The target is a SnoaL-like domain-containing protein from Myxococcia.

Target sequence: MRMLAVQARLRSSNVRNLRKHMGMIDHYLAYAAAFEEAYASDDWARLEPFFTEDAVYDFIAPAPFGGTYEGRAAVLAQFKASVNGFDRRFDARTVEALEGPIEKDGAVWMRWAAIYTLAGAPDCRMEGEERAVFAGDRIRRLEDCMTDAEASHVGAYFAQYGTKLKPAK

Starting minibinder sequence: DDDDDDDRRRRKRRFQKALIEYLETMFELIQLYAELELSPKGSPEQKELKKKIEKMEKKLNKAERKFIEAYEEMKQDQR

Structure prediction before any mutation:
């Protein structure tokens, strides 16, 4: 849901040598770039190569946010549903890395911000953490975490500006 | 004075409840969209999900109206 807009730039013959030594962070950045392509095209099947068949996505947040989605098909269905049911109610979305990505405790970890633009309202800023656990080149477990404070911030934004959101399709 | 404060608290609680219901309905609808994506195309299950989604979209519109109404009432309490 929240991906870096910035993409790693690798050039020509050095790309081949780098692929021999690619680690988890390089695979995560490739996933992040592919997520932005899926977001733009609404073609979420392009993310299939980045997840194991038994992948789990866990969005750890207070209700009504949050949920656990088991299996690659369920993970991709949830990405599509969340983007189309929530993100696209805003005029635009950007994602920034606030910290990382780095390797931490055998996984890739980062802290992110998603900034949503809405006409007639200030930007809605959401912050959280993401952790990606790999099995080989593919993500087996993806975790996004929002604190109670961030959930309250989003709730307050909706209290003031939720009437300006685009309707559900 | 005390009656005015009680009314203000009552309207604030009503607004908070309406906001929560609106957000909950939104995420319930998102879950139905995910179920629809996973359903076999052309199946009776998909057809039934489309009906549930239509009903939930109407519920969301109703929750939105209640939320807007409660917001306007609470907004009038501000000087």
């Amino acid at each position: 849901m929240r991906m870096l807009a910035v993409q790693a730039r690798l050039r020509s013959s050095n790309v081949r040598n780098l692929r021999k030594h690619m680690g988890m962070i390089d695979h995560y950045l490739a996933y992040a770039a592919a997520f932005e392509e899926a977001y733009a095209s609404d073609d979420w099947a392009r993310l299939e190569p980045f997840f194991t068949e038994d992948a789990v996505y866990d969005f750890i947040a207070p209700a009504p946010f949050g949920g656990t989605y088991e299996g690659r098909a369920a993970v991709l269905a949830q990405f599509k549903a969340s983007v189309n049911g929530f993100d696209r109610r805003f005029d635009a979305r950007t994602v920034e890395a606030l910290e990382g990505p780095i390797e931490k405790d055998g996984a890739v970890w980062m802290r992110w911000a998603a900034i949503y633009t809405l006409a007639g309202a200030p930007d809605c800023r959401m912050e959280g953490e993401e952790r990606a656990v790999f099995a080989g080149d593919r993500i087996r477990r993806l975790e996004d975490c929002m604190t109670d404070a961030e959930a309250s911030h989003v709730g307050a934004y909706f209290a003031q500006y939720g009437t300006k959101l685009k309707p559900a399709k | 004075d005390d009656d005015d404060d009680d009314d203000r608290r009552r309207r604030k609680r009503r607004f908070q409840k309406a906001l929560i219901e609106y957000l909950e309905t939104m995420f319930e609808l998102i879950q139905l969209y995910a179920e629809l994506e996973l359903s076999p195309k052309g199946s009776p299950e998909q057809k039934e999900l489309k009906k549930k989604i239509e009903k939930m979209e109407k519920k969301l519109n109703k929750a939105e109206r209640k939320f807007i109404e409660a917001y306007e009432e609470m907004k009038q309490d501000q000087r």

Nothing here is measured in a lab: the structures and the effect of each edit are computed predictions.

## Variant 1: L38G

Problem: Leu38, in the binder's first helix, rests against the target's Ala73, Ala74 and Ala77. What happens when L38G removes its side chain?

Solution: The edit is predicted to diminish binding greatly, so the starting design stays the running best. No reliable bound arrangement emerges. Glycine probably gives up nonpolar contact with the alanines and may also loosen the helix.

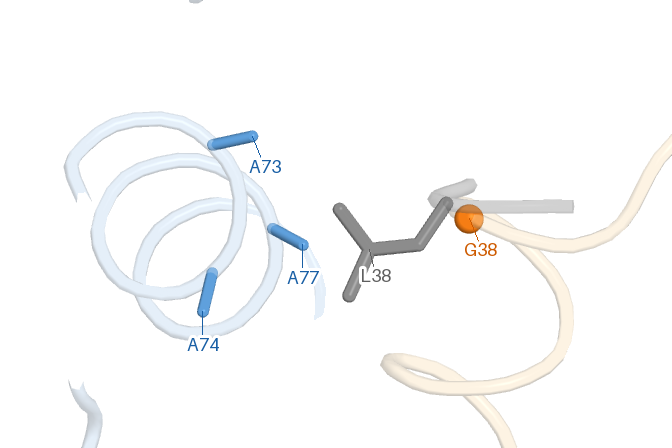
L38G beside target Ala73, Ala74 and Ala77, with the old side chain in gray, the new residue in orange and target residues in blue. Dashes in these pictures mark polar contacts in a single prediction; the text goes by what most predictions agree on, which may be fewer bonds.

## Variant 2: L23V

Problem: Binder Leu23, in the first helix, touches target Phe158. How does the shorter side chain of L23V fare?

Solution: Predicted binding diminishes, and the edit is dropped. Val23 still meets Phe158 and adds target Pro64, so lost partners do not explain it. Valine's branching next to the backbone may suit the helix poorly.

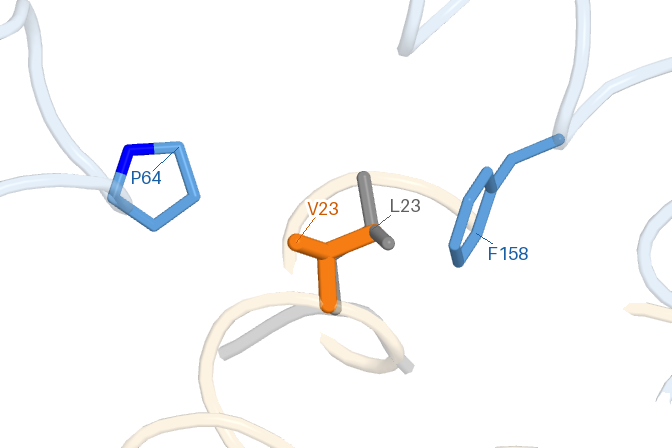
L23V with target Pro64 and Phe158.

## Variant 3: L38K

Problem: L38K puts a positive charge where the binder's leucine meets target Ala73, Ala74 and Ala77. What follows?

Solution: Binding is predicted to diminish sharply, so leucine stays. Lys38 reaches Ala74 and Ala77 but loses Ala73. The alanines' methyl groups likely offer little compensation for partly burying a charge.

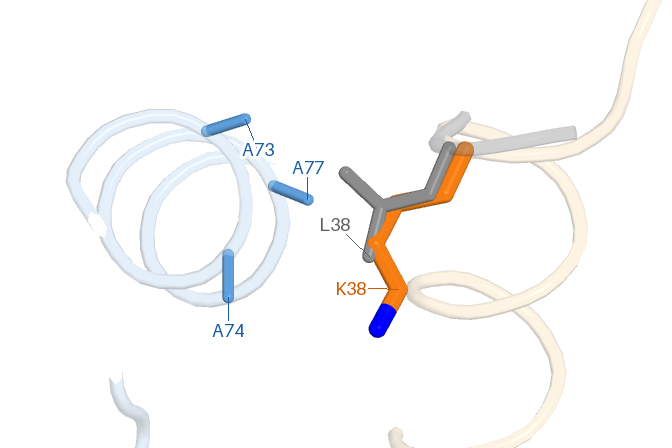
L38K with target Ala73, Ala74 and Ala77.

## Variant 4: I68M

Problem: Ile68, in the binder's second helix, lies against target Thr163. Does I68M make a difference?

Solution: Predicted binding is about the same, and the edit is not kept. Met68 still touches Thr163, while binder Met26 gains target Phe86. Either nonpolar side chain seems adequate here.

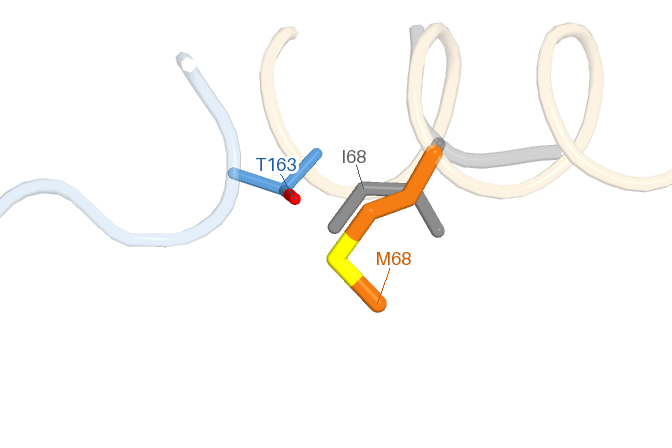
I68M with target Thr163.

## Variant 5: L19I

Problem: Leu19, in the binder's first helix, covers target Gly155, Phe158 and Ala159. What does reshaping it with L19I do?

Solution: Modelled binding holds steady, and leucine is retained. Ile19 keeps Phe158 and Ala159 but loses Gly155, and binder Tyr33 leaves target Gly85. Those glycine contacts appear to matter little.

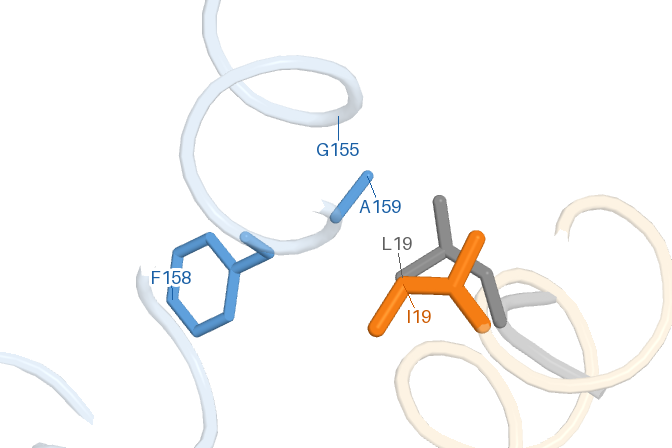
L19I with target Gly155, Phe158 and Ala159.

## Variant 6: F27Q

Problem: Binder Phe27, in the first helix, sits against Pro64 and Phe65 in a target loop. What if F27Q trades its ring for an amide?

Solution: Little change in binding is predicted, so the running best stands. Gln27 keeps Phe65 but not Pro64, and binder Met26 picks up target Phe86. The ring seems dispensable.

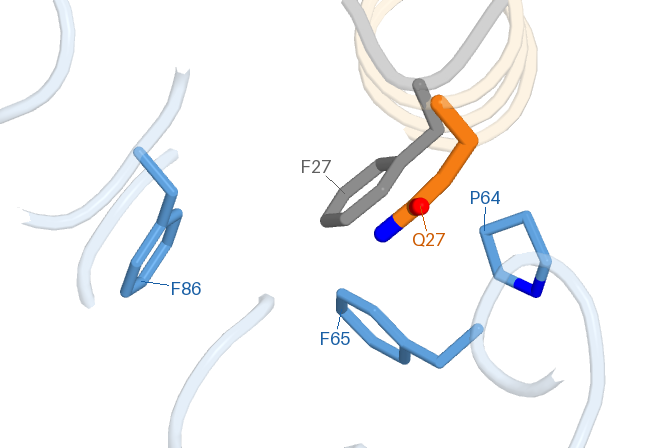
F27Q with target Pro64, Phe65 and Phe86.

## Variant 7: I30R

Problem: Ile30, in the binder's first helix, contacts target Ala81 and Gly85. How does I30R affect the complex?

Solution: It is predicted to diminish binding severely and is discarded. The binder can no longer be placed with confidence. A long, charged arginine probably fits badly against these small, uncharged residues.

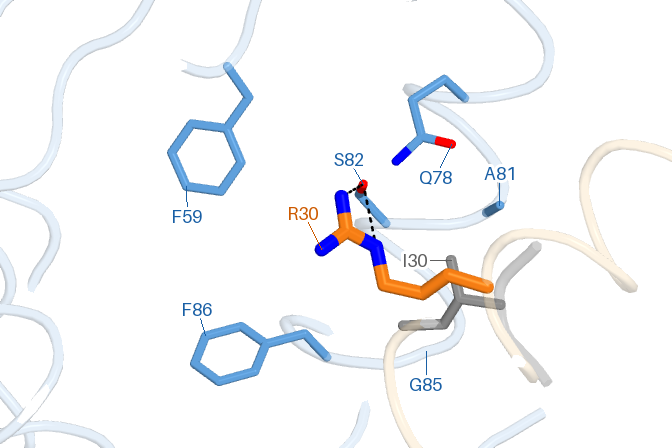
I30R with nearby target residues, including Ala81, Ser82, Gly85 and Phe86.

## Variant 8: F15Y

Problem: Binder Phe15, in the first helix, touches target Ala159. What comes of adding a hydroxyl with F15Y?

Solution: Expected binding hardly moves, and the edit is left out. Tyr15 has no consistent target partner, while binder Met26, Phe27 and Gln31 gain target Phe86, Gly66 and Tyr69, respectively. These gains may offset the loss.

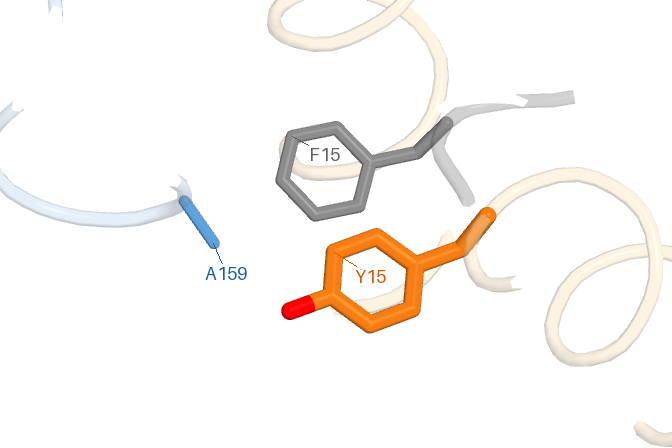
F15Y with target Ala159.

## Variant 9: L38W

Problem: Binder Leu38 spans target Ala73, Ala74 and Ala77. How does the large aromatic side chain of L38W compare?

Solution: Predicted binding diminishes greatly, and leucine remains. Trp38 touches only Ala73. Binder Tyr33 loses target Ala81 and Gly85, and binder Phe67 loses target Ala159. Binder Gln31 does gain target Tyr69, and binder Glu64 forms a salt bridge with target Arg89. Such scattered changes suggest that the bulky ring shifts the whole binder.

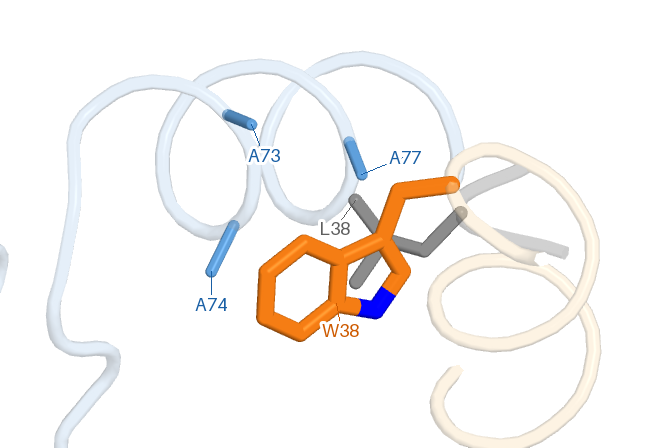
L38W with target Ala73, Ala74 and Ala77.

## Variant 10: I30T

Problem: I30T puts a smaller, polar residue where the binder's isoleucine meets target Ala81 and Gly85. What is the effect?

Solution: Binding is predicted to stay much the same, and isoleucine is kept. Thr30 touches target Ala81 and Ser82, while binder Tyr33 loses Ala81 and Gly85. Unlike arginine, a compact, uncharged residue apparently fits.

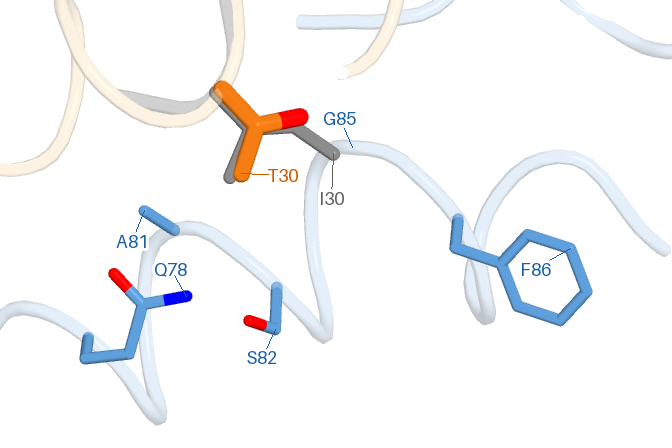
I30T with target Gln78, Ala81, Ser82, Gly85 and Phe86.

## Variant 11: L38H

Problem: L38H offers target Ala73, Ala74 and Ala77 a polar ring in place of the binder's leucine. What results?

Solution: This variant is predicted to diminish binding steeply and is set aside. It yields no dependable placement on the target. Together with glycine, lysine and tryptophan, histidine suggests that the patch needs both leucine's shape and its nonpolar character.

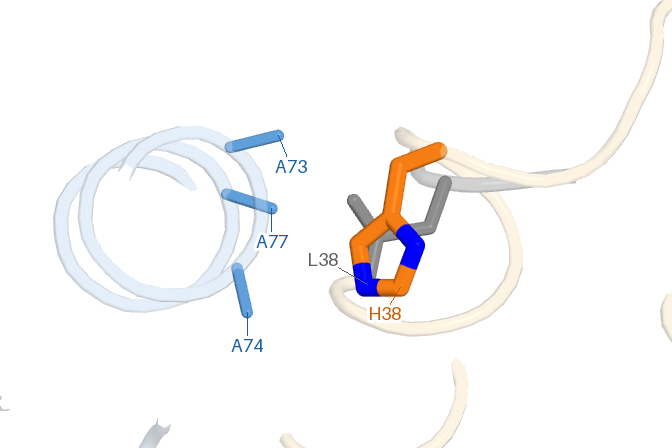
L38H with target Ala73, Ala74 and Ala77.

## Variant 12: L23Q

Problem: Binder Leu23 leans on target Phe158. What happens when L23Q makes it polar?

Solution: Predicted binding is essentially unchanged, and the edit is not adopted. Gln23 only grazes target Pro64, Phe65 and Gly155, and binder Met26 gains target Phe86. Since glutamine is tolerated and valine costs something, helix compatibility may matter more here than hydrophobicity.

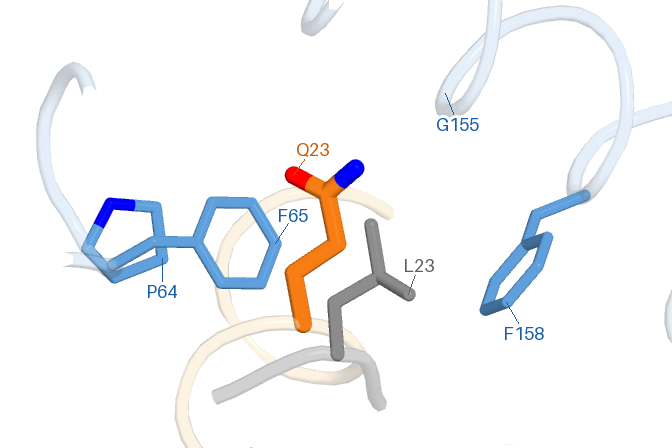
L23Q with target Pro64, Phe65, Gly155 and Phe158.

## Variant 13: A34I

Problem: Ala34, in the binder's first helix, lightly brushes target Ala77, Gln78 and Ala81. What does enlarging it with A34I do?

Solution: Modelled binding diminishes, so alanine stays. Ile34 presses against those residues and target Tyr69, while binder Tyr33 loses target Gly85. Despite the added contact, the bulk may hold the two proteins' helices apart.

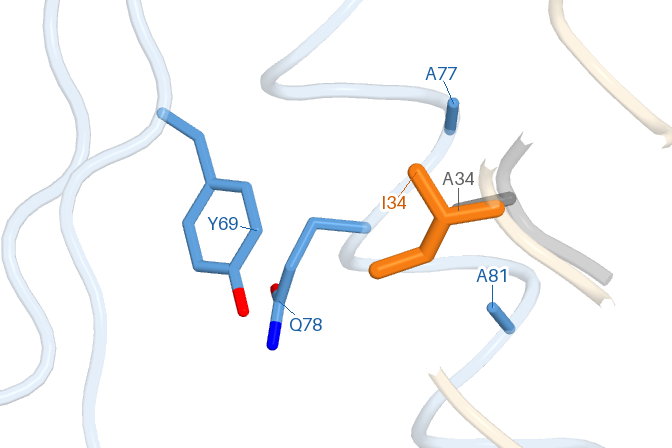
A34I with target Tyr69, Ala77, Gln78 and Ala81.

## Variant 14: E57R

Problem: Glu57, in the binder's second helix, only just reaches Lys169 at the end of the target chain. How does reversing its charge with E57R play out?

Solution: The edit is predicted to boost binding, and this variant becomes the running best. Arg57 hydrogen-bonds to the backbone of Lys169, although binder Tyr33 loses target Ala81 and Gly85. Arginine's reach and hydrogen-bond donors probably help: even a positively charged residue offers backbone oxygen as a partner.

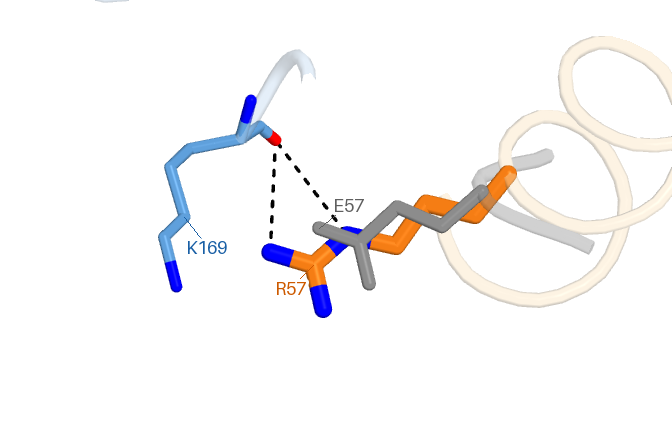
E57R with target Lys169.

## Variant 15: F67Q

Problem: In the running best, which now carries E57R, second-helix Phe67 touches target Ala159. What does F67Q change?

Solution: Binding is predicted to diminish, and phenylalanine is retained. Gln67 merely skims target Phe158. Binder Arg57 adds a hydrogen bond to the backbone of target Ala168, but this apparently cannot replace the ring's nonpolar packing.

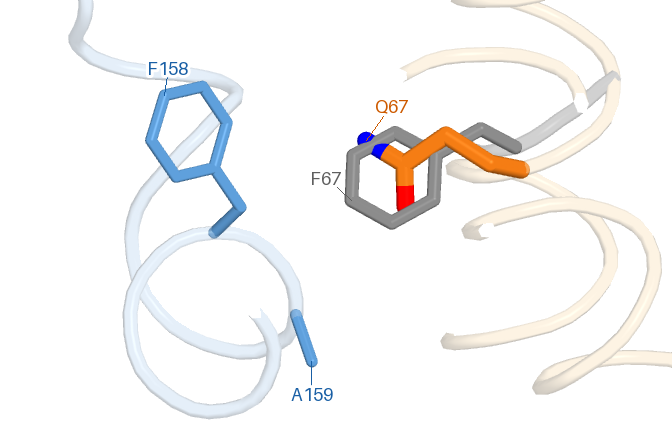
F67Q with target Phe158 and Ala159.

## Variant 16: F15H

Problem: Binder Phe15 rests on target Ala159. How does the smaller, polar ring of F15H fare?

Solution: A boost in binding is predicted, and F15H joins E57R in the running best. His15 stays against Ala159 and hydrogen-bonds to its backbone. Elsewhere, binder Gln31 gains a hydrogen bond to target Gln78, and binder Met26 and Phe67 meet target Arg89 and Thr163, respectively. Binder Tyr22 and Met26 leave target Phe158, and binder Glu24 leaves target Pro64.

Histidine may place a donor where phenylalanine has none and tyrosine's is poorly positioned, though the wider rearrangement could also contribute.

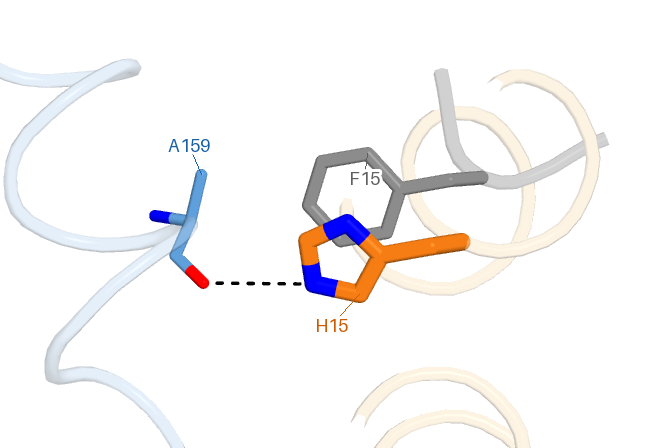
F15H with target Ala159.

## Variant 17: M26D

Problem: Binder Met26, in the first helix, now lies against target Arg89. What happens when M26D supplies a negative charge?

Solution: Predicted binding diminishes, so methionine stays. Asp26 forms a salt bridge with Arg89, and binder Glu24 regains target Pro64. However, binder Phe27 loses Pro64, and binder Gln31 loses its hydrogen bond to target Gln78. The charge pair may not repay the lost packing and aspartate's weaker helix preference.

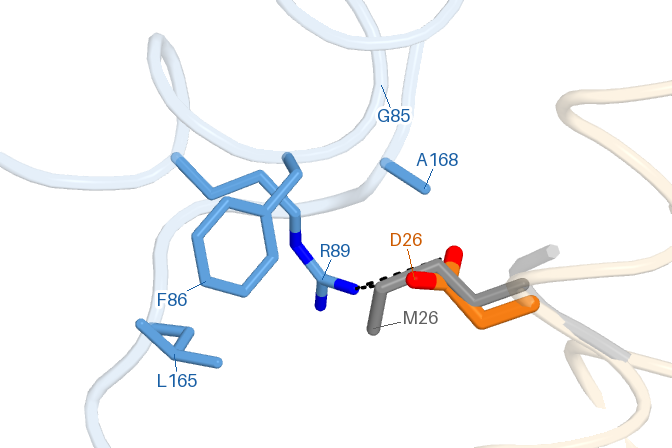
M26D with target Gly85, Phe86, Arg89, Leu165 and Ala168.

## Variant 18: D1S

Problem: Asp1, in the loop that begins the binder, makes no lasting contact with the target. What does D1S do?

Solution: Expected binding stays level, and the edit is not carried forward. Ser1 also lacks a stable partner, probably because it lies away from the interface.

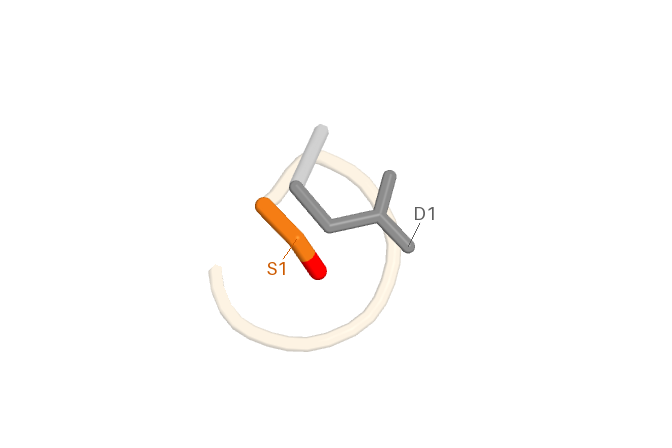
D1S, with no target residue close enough to be drawn.

## What the predictions favor

The overall best is E57R+F15H, which is predicted to boost binding greatly over the starting design.

Final sequence: DDDDDDDRRRRKRRHQKALIEYLETMFELIQLYAELELSPKGSPEQKELKKKIEKMRKKLNKAERKFIEAYEEMKQDQR

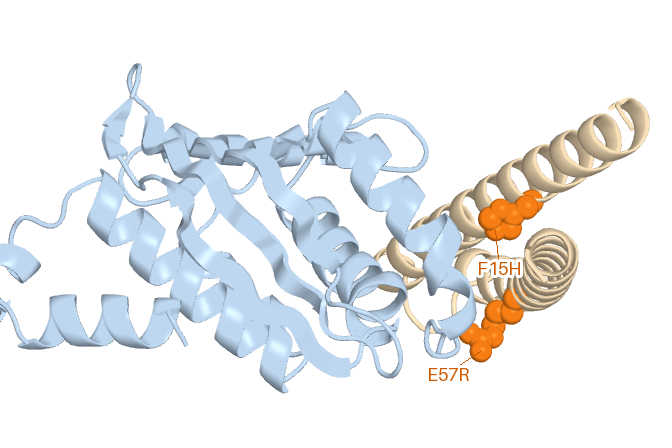
The whole final complex, with the target in pale blue, the binder in pale orange and the side chains of E57R+F15H as orange spheres.

The predictions favor a binder helix fitted closely to the target's small residues from Ala73 to Gly85. Binder Leu38 is the clearest anchor, as every replacement tried greatly diminishes predicted binding. Nearby, binder position 34 favors small alanine, and position 30 accepts compact, uncharged isoleucine or threonine. Binder Glu37 forms a salt bridge with target Lys80, though no edit tests its value.

Around target Phe158 to Thr163, the predictions favor keeping the binder's aromatic Phe67, while binder positions 19 and 68 tolerate similar nonpolar residues. Binder positions 23 and 27 each accept glutamine. The predicted gains come with side chains that can hydrogen-bond to the target's backbone: binder His15 to Ala159, and binder Arg57 to Lys169.

On the binder, the predictions argue against glycine, charge or rings at 38, arginine at 30, extra bulk at 34, valine at 23, glutamine at 67 and aspartate at 26, even where such an edit adds contacts or a salt bridge.